# Shaping a minibinder for a tail assembly chaperone

An arginine sits among aromatic and small hydrophobic side chains on one helix of the target, a tail assembly chaperone from Alphaproteobacteria. That helix, with neighbouring strands and loops, forms the site for a 91-residue minibinder. Every structure here, and every gain, loss or tie, is a computational estimate rather than a measurement.

Target sequence (possibly a single domain): MGDEIKTSAEAMEQAAGPRMHEVHTDDTTPNTRDQALPKKVKSQPVDQKSPAQWAYERTVVYLKKFEESLDDQHEVAMGFVGADAGVLRIEGMGYFDPDIVTFYGADPTGAKMQLVQHVSQLSVVFRALPKAVEQKAPNRIGFKLAQDLDTA

Starting binder: DAAEFFFGGGFSEKEKRDFFEMVYEMLRDYFDYVKKRMDTSSEIGKEIIAAFKNFKDAYKKVIKDVENKELFKEFMAKKQKLSAAFQKLSQ

Here is the predicted structure of the unmutated complex.
């Protein structure tokens, strides 16, 4: 059974933009809501966004947060649990209304791949991989995607 | 095999926890979206509501023990049933 009765806090969260829910064991840890969100994420209420749009934006937020924990010798990769694709070094993401999210990247052999998933099929997990030896800096796709959300 | 990938893939406990939380959050919000737009008294509507309840129950168990392979399998099975039920709405 879903939540049918809203608290005053829940009503304020919906009015303030996308729903973010965090539980921290330390009161001094800032919530994601207290941190700067991309302008597109802040400027549209969750109930006005398509499932594709907010799933995309939420994935970008998680991806950027994961990248913030990485040193300069590692970059993020995505695993798709339940798929045979394994782990992809993500090079881009997109969405198509109302409920499709797309992922662009390369598998460990360097083969280019595109994954197309319905929102209800999303099964993403993140991990750190060493950057290629030739690269001076790791790819930070989550920061690039978050910048895109800000420029709207 | 999804379990072999998830438990044999070198993912940390935090990475596994984040996986379950993100999947639950996305499906909960998608369910809320669909529920507002479907006939909840129809057979398909009742199936979706029941599938979400079962998925939520599986989430509550696995989030308390994210290294438990059997709870992972239950979570993924309930997720698949919920996704299949959603697909029936687009017929």
């Amino acid at each position: 059974m879903g939540d049918e009765i809203k608290t005053s806090a829940e009503a304020m969260e919906q009015a303030a933009g996308p729903r973010m829910h965090e539980v921290h064991t330390d009161d001094t840890t800032p919530n994601t809501r207290d941190q700067a969100l991309p302008k597109k994420v802040k400027s549209q209420p969750v109930d006005q966004k398509s499932p594709a749009q907010w799933a995309y934006e939420r994935t970008v937020v998680y991806l950027k947060k994961f990248e913030e924990s990485l040193d300069d010798q590692h970059e993020v990769a995505m695993g798709f649990v339940g798929a045979d694709a394994g782990v992809l070094r993500i090079e881009g993401m997109g969405y198509f209304d109302p409920d499709i999210v797309t992922f662009y990247g390369a598998d460990p052999t360097g083969a280019k791949m595109q994954l197309v998933q319905h929102v209800s099929q999303l099964s993403v997990v993140f991990r750190a991989l060493p950057k290629a030896v030739e690269q001076k800096a790791p790819n930070r796709i989550g920061f690039k995607l978050a910048q895109d959300l800000d420029t709207a | 095999d999804a379990a072999e990938f998830f438990f044999g893939g070198g993912f940390s406990e935090k990475e596994k926890r984040d996986f379950f939380e993100m999947v639950y959050e996305m499906l909960r919000d998608y369910f809320d979206y669909v529920k507002k737009r479907m006939d909840t008294s129809s057979e398909i509507g009742k199936e979706i509501i029941a599938a979400f309840k079962n998925f939520k129950d599986a989430y509550k168990k696995v989030i308390k023990d994210v290294e438990n392979k059997e709870l992972f399998k239950e979570f993924m099975a309930k997720k698949q049933k919920l996704s299949a039920a959603f697909q029936k709405l687009s017929q």

The binder's second helix lies along the target's R58 helix, with its first and fourth helices reaching the adjoining surface. Each round mutates the best binder so far, called the parent.

## Round 1

The mutation is E to T at position 15, where the glutamate rests against target F66. Should the variant bind worse than the parent?

Result: No, it is predicted to bind better, and becomes the parent. T15 only grazes target F66, V125 and F126. The gain may come from removing a charge beside this hydrophobic patch.

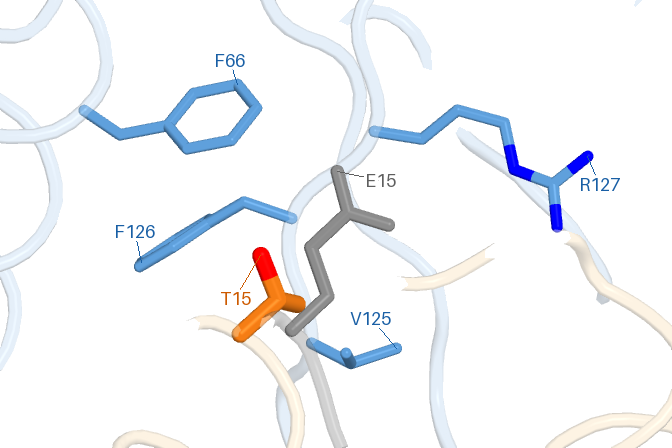
E to T at position 15 near target F66, V125, F126 and R127, with the old side chain gray, the new one orange and target residues blue. Throughout, dashed lines are the polar contacts of just the one model drawn; a bond that most other predictions lack is treated as absent in the text.

## Round 2

S to K at position 41 alters a loop residue with no steady target contact. How does it change binding?

Result: Predicted binding stays about as it is, and the parent stands. The lysine makes no lasting contact either, which probably explains the tie.

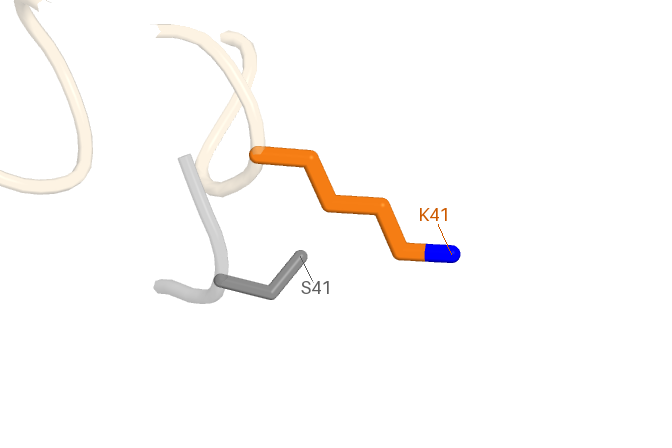
S to K at position 41, with no target residue near enough to draw.

## Round 3

This round combines G to L at position 9, F to L at 11, M to L at 22 and S to V at 83. G9's backbone hydrogen-bonds to target R127, F11 touches target V125 and R127, M22 meets target Y62 and F126, and S83 hydrogen-bonds to target S120. Does the set affect binding?

Result: Yes, it weakens predicted binding and is dropped. L9 and V83 keep their partners but lose the hydrogen bonds, L11 keeps only V125, and L22 shifts to target R58, T59 and Y62. The lost bonds may matter, but no mutation is isolated.

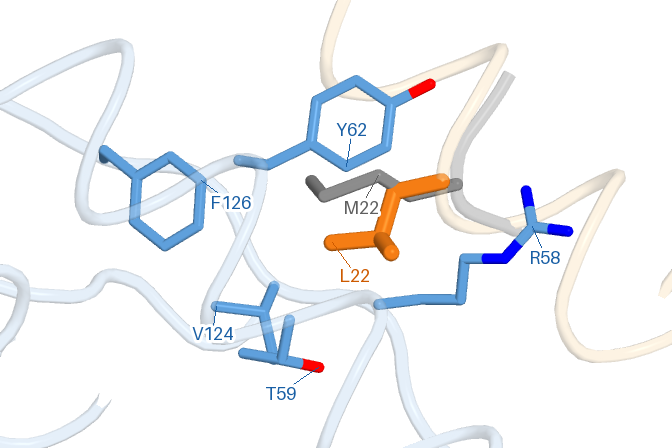
M to L at position 22, with target R58, T59, Y62, V124 and F126.

## Round 4

The mutations are V to T at position 23 and D to N at 29. V23 brushes target L122 and S123, while D29 forms a salt bridge with target R58. Should we expect weaker binding?

Result: No, modelled binding improves, and both carry forward. T23 makes the same light contacts, and N29 settles against target W54, as does binder E25. Binder R28 no longer lies near the like-charged R58. A neutral amide may suit the tryptophan's edge, though either mutation could be responsible.

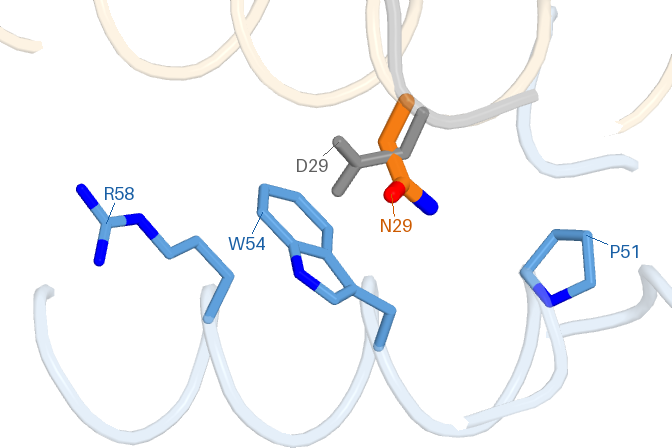
D to N at position 29, with target P51, W54 and R58.

## Round 5

Next come F to Y at position 6 and E to D at 25. F6 skims target V81; E25 touches target W54, pairs with R58 and hydrogen-bonds to Y62. What happens to binding?

Result: The pair erodes predicted binding, so the parent stays. Y6 still skims V81. D25 keeps W54 and the salt bridge but loses the bond to Y62, plausibly because aspartate is one carbon shorter.

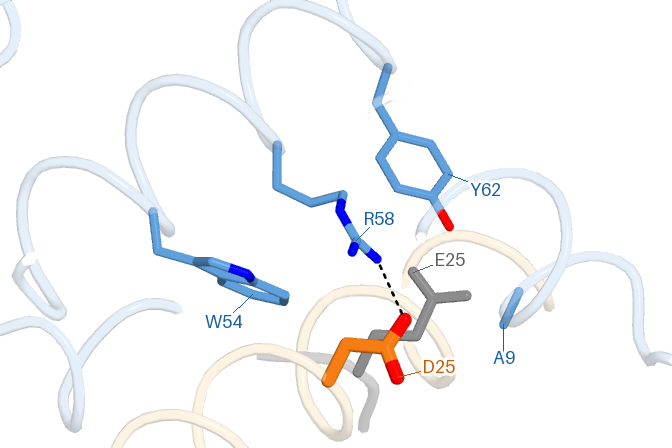
E to D at position 25, with target A9, W54, R58 and Y62.

## Round 6

Take F to W at position 19 and Y to K at 30. F19 sits on target V81 and S123 through V125. Y30 lies against target P51, H118 and V119, hydrogen-bonding to D99 and H118. Does binding change at all?

Result: Yes, it is predicted to weaken greatly, and both are discarded. The variant has no reliable placement, so its contacts are unknown. Tryptophan may be too large, or lysine may bring charge into a partly hydrophobic recess.

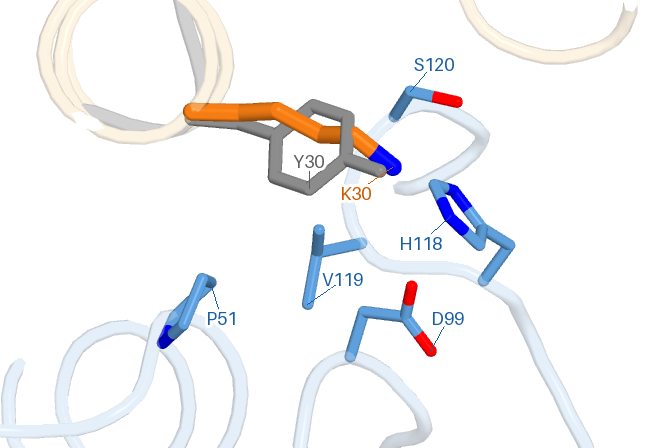
Y to K at position 30, overlaid on the parent's pose, with target P51, D99, H118, V119 and S120.

## Round 7

The mutations are K to E at position 14, M to E at 22, L to F at 27 and F to L at 86. K14 has no steady partner, M22 touches target Y62, V124 and F126, and L27 and F86 both rest on target S120. Should this variant bind worse?

Result: Yes, far worse by prediction, and it is set aside. E22 hydrogen-bonds to target T59 and keeps Y62, but leaves V124 and F126. F27 stays on S120, L86 hardly reaches it, and E14 grazes target K65. Binder E25 loses its salt bridge. A carboxylate in the hydrophobic spot at 22 is one suspect among several.

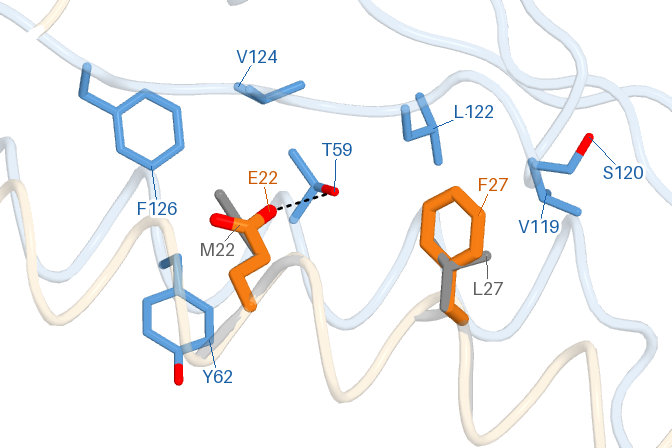
M to E at position 22 and L to F at 27, with the parent overlaid on the new pose beside target T59, Y62, V119, S120, L122, V124 and F126.

## Round 8

Here we have F to H at position 6, M to V at 26, Y to R at 30 and S to T at 83. F6 brushes target V81, and S83 target S120 and Q121. M26 contacts target W54, A55, T59 and L122, while Y30 occupies its recess by target H118. How does binding respond?

Result: Computed binding falls sharply, and the parent remains. Again no trustworthy pose emerges. Both such variants put a positive charge at 30, which suggests a cause without proving it.

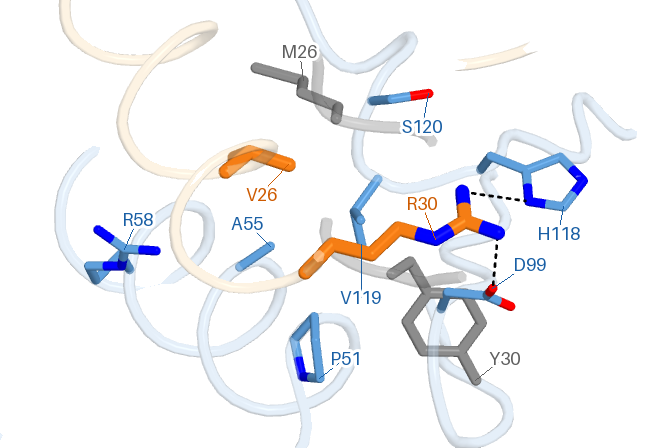
Y to R at position 30 and M to V at 26, with target P51, A55, R58, D99, H118, V119 and S120.

## Round 9

This set is M to L at position 22, M to I at 26, E to Q at 47 and Q to M at 87. M22 and M26 lie against the target's R58 helix and reach V124 and L122, respectively. E47 has no steady contact, and Q87 grazes target Q121. Does this do anything to binding?

Result: Yes, it strengthens predicted binding, and the whole set enters the parent. L22 meets target R58, T59 and Y62, I26 meets target A55, V119 and L122, and M87 reaches target H118. Q47 stays clear. Branched side chains may fit more snugly than flexible methionines, but L22 also appeared in round 3's loss, so credit remains with the group.

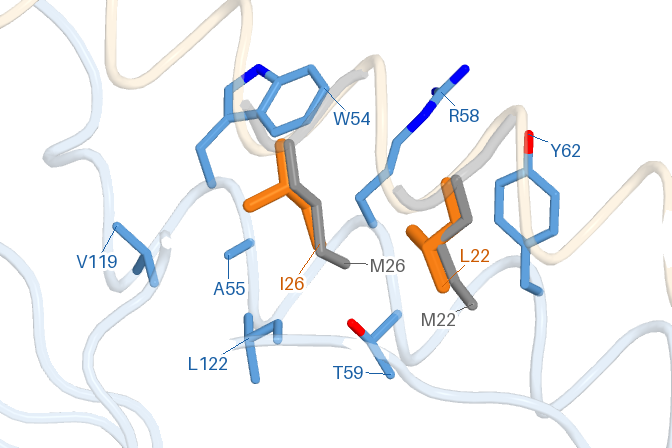
M to I at position 26 and M to L at 22, with target W54, A55, R58, T59, Y62, V119 and L122.

## Round 10

Consider L to W at position 27 and R to F at 37. L27 rests on target S120, and R37 has no steady partner. Should the variant bind less well?

Result: Yes, predicted binding is worse, so neither is kept. W27 adds a hydrogen bond to the S120 backbone, and F37 makes no steady contact. Binder Y30 loses target D99, and binder M76 loses target V81, hinting that the large ring disturbs the fit.

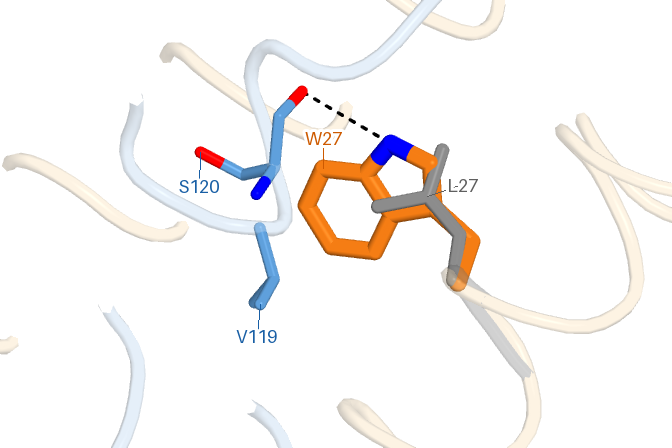
L to W at position 27, with target V119 and S120.

## Round 11

The mutations are I to M at position 26 and L to Y at 27. I26 touches target A55, V119 and L122, and L27 touches target S120. What is the effect on binding?

Result: Modelled binding declines, and the parent holds. M26 gives up V119. Y27 hydrogen-bonds to the backbones of S120 and L122, but binder K79 loses its own bond to L122, and binder Y30 again loses target D99. An aromatic at 27 may cost more than its new bonds repay.

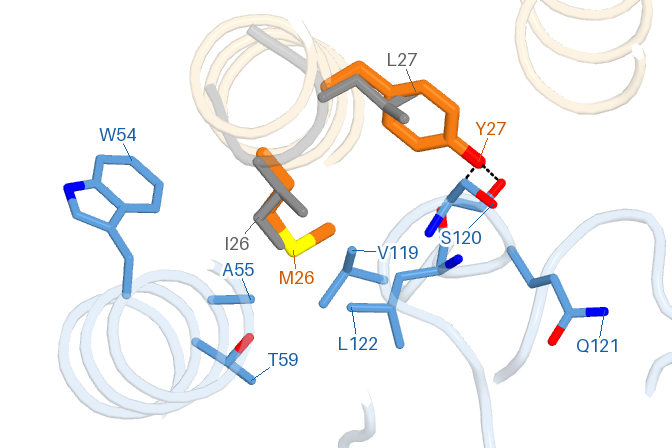
I to M at position 26 and L to Y at 27, with target W54, A55, T59, V119, S120, Q121 and L122.

## Round 12

Now take F to Y at position 19 and Y to L at 30. F19 covers target V81 and S123 through V125, while Y30 touches target P51 and V119 and hydrogen-bonds to D99 and H118. Does binding shift?

Result: Not really; the prediction is about level, and the parent stays. Y19 keeps its contacts and hydrogen-bonds to S123. L30 lies on target P51, V119 and S120 without the tyrosine's bonds. Either those bonds are dispensable or gains elsewhere offset them.

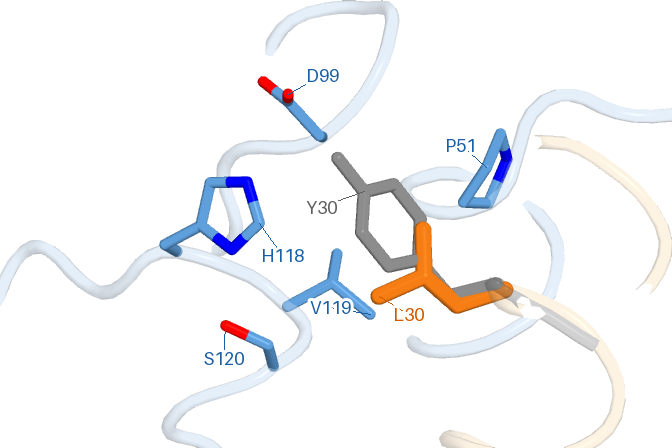
Y to L at position 30, with target P51, D99, H118, V119 and S120.

## Round 13

This round joins F to V at position 11, D to E at 18, N to D at 29 and F to Y at 72. On the target, F11 touches V125 and R127, D18 touches Y62, N29 touches W54 and F72 touches V81. Should binding suffer?

Result: Yes, it is predicted to be worse, and the set is dropped. V11 and E18 keep their partners, but Y72 loosens on V81, and binder G9 loses its bond to R127. D29 trades W54 for the R58 salt bridge, with binder R28 near that arginine again. Weaker packing around V81 and R127 may contribute.

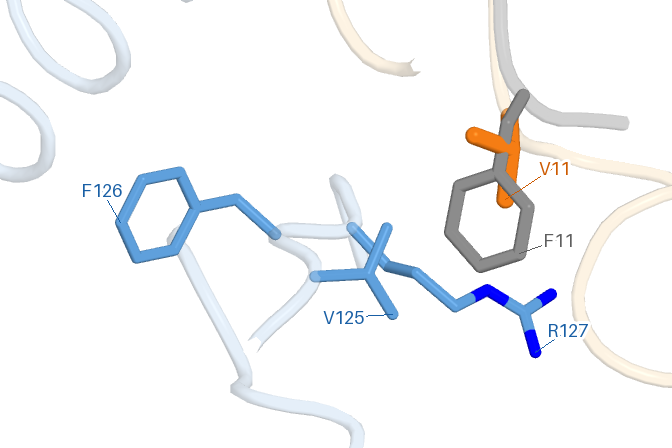
F to V at position 11, with target V125, F126 and R127.

## Round 14

The mutations are D to M at position 18 and E to D at 21. D18 leans on target Y62, which E21 only brushes. How does binding change?

Result: Computed binding is essentially unchanged, so the parent is retained. M18 spreads across target Y62, F66 and F126, and D21 rests on Y62. Why the added contact brings no gain is unclear.

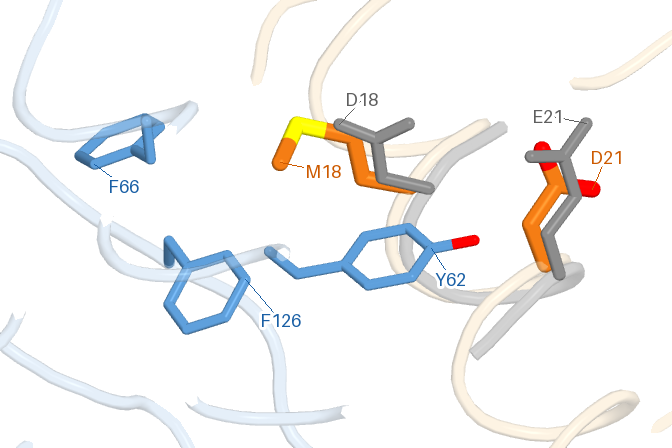
D to M at position 18 and E to D at 21, with target Y62, F66 and F126.

## Round 15

L to I at position 27 comes with N to D at 29. L27 sits on target S120, and N29 on target W54. Do they affect binding?

Result: Not appreciably in the prediction, and the parent stays. I27 lightly touches target V119 and S120. D29 regains the R58 salt bridge, but binder R28 approaches R58 and binder E25 leaves W54. These effects may cancel.

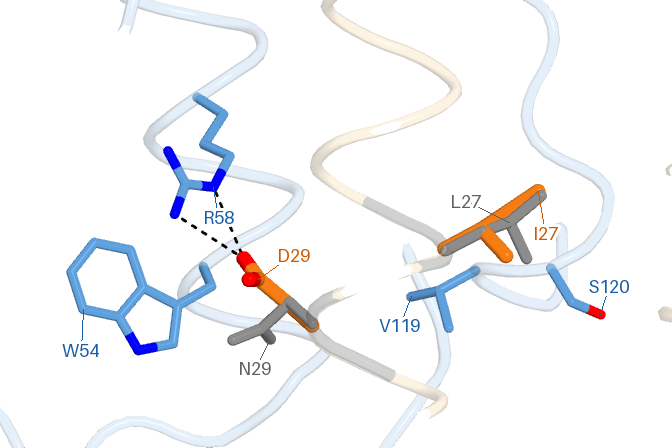
N to D at position 29 and L to I at 27, with the parent overlaid on the new pose beside target W54, R58, V119 and S120.

## What this target wants

The best design is the round 9 variant, which carries the mutations of rounds 1, 4 and 9. It is predicted to bind far better than the start, with a confidently modelled interface.

Final binder: DAAEFFFGGGFSEKTKRDFFELTYEILRNYFDYVKKRMDTSSEIGKQIIAAFKNFKDAYKKVIKDVENKELFKEFMAKKQKLSAAFMKLSQ

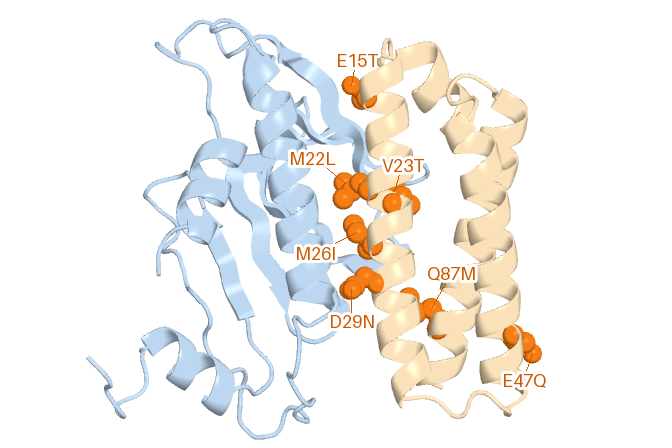
The final complex, with the target pale blue, the binder pale orange and side chains that differ from the start as orange spheres.

The predictions favor a largely hydrophobic second helix, though most evidence comes from grouped mutations. Binder F19 covers the target's V81 and V125 patch, with tyrosine apparently tolerated. L22 and I26 supply branched side chains against the target's R58 helix. Position 27 suits leucine or isoleucine beside target S120, and position 30 suits tyrosine, or perhaps leucine, near target P51 and V119.

Among polar positions, they favor threonine over glutamate at 15 and a glutamate at 25 long enough to reach both target R58 and Y62. Asparagine serves at 29, where a further salt bridge shows no clear benefit. At the edges, the best design keeps binder G9 and F11 by target R127, F5 and F72 on target V81, and K79, S83 and F86 around target S120.

The predictions argue against positive charge at 30, negative charge at 22, aromatics at 27 and smaller side chains at 11, each seen only alongside other mutations.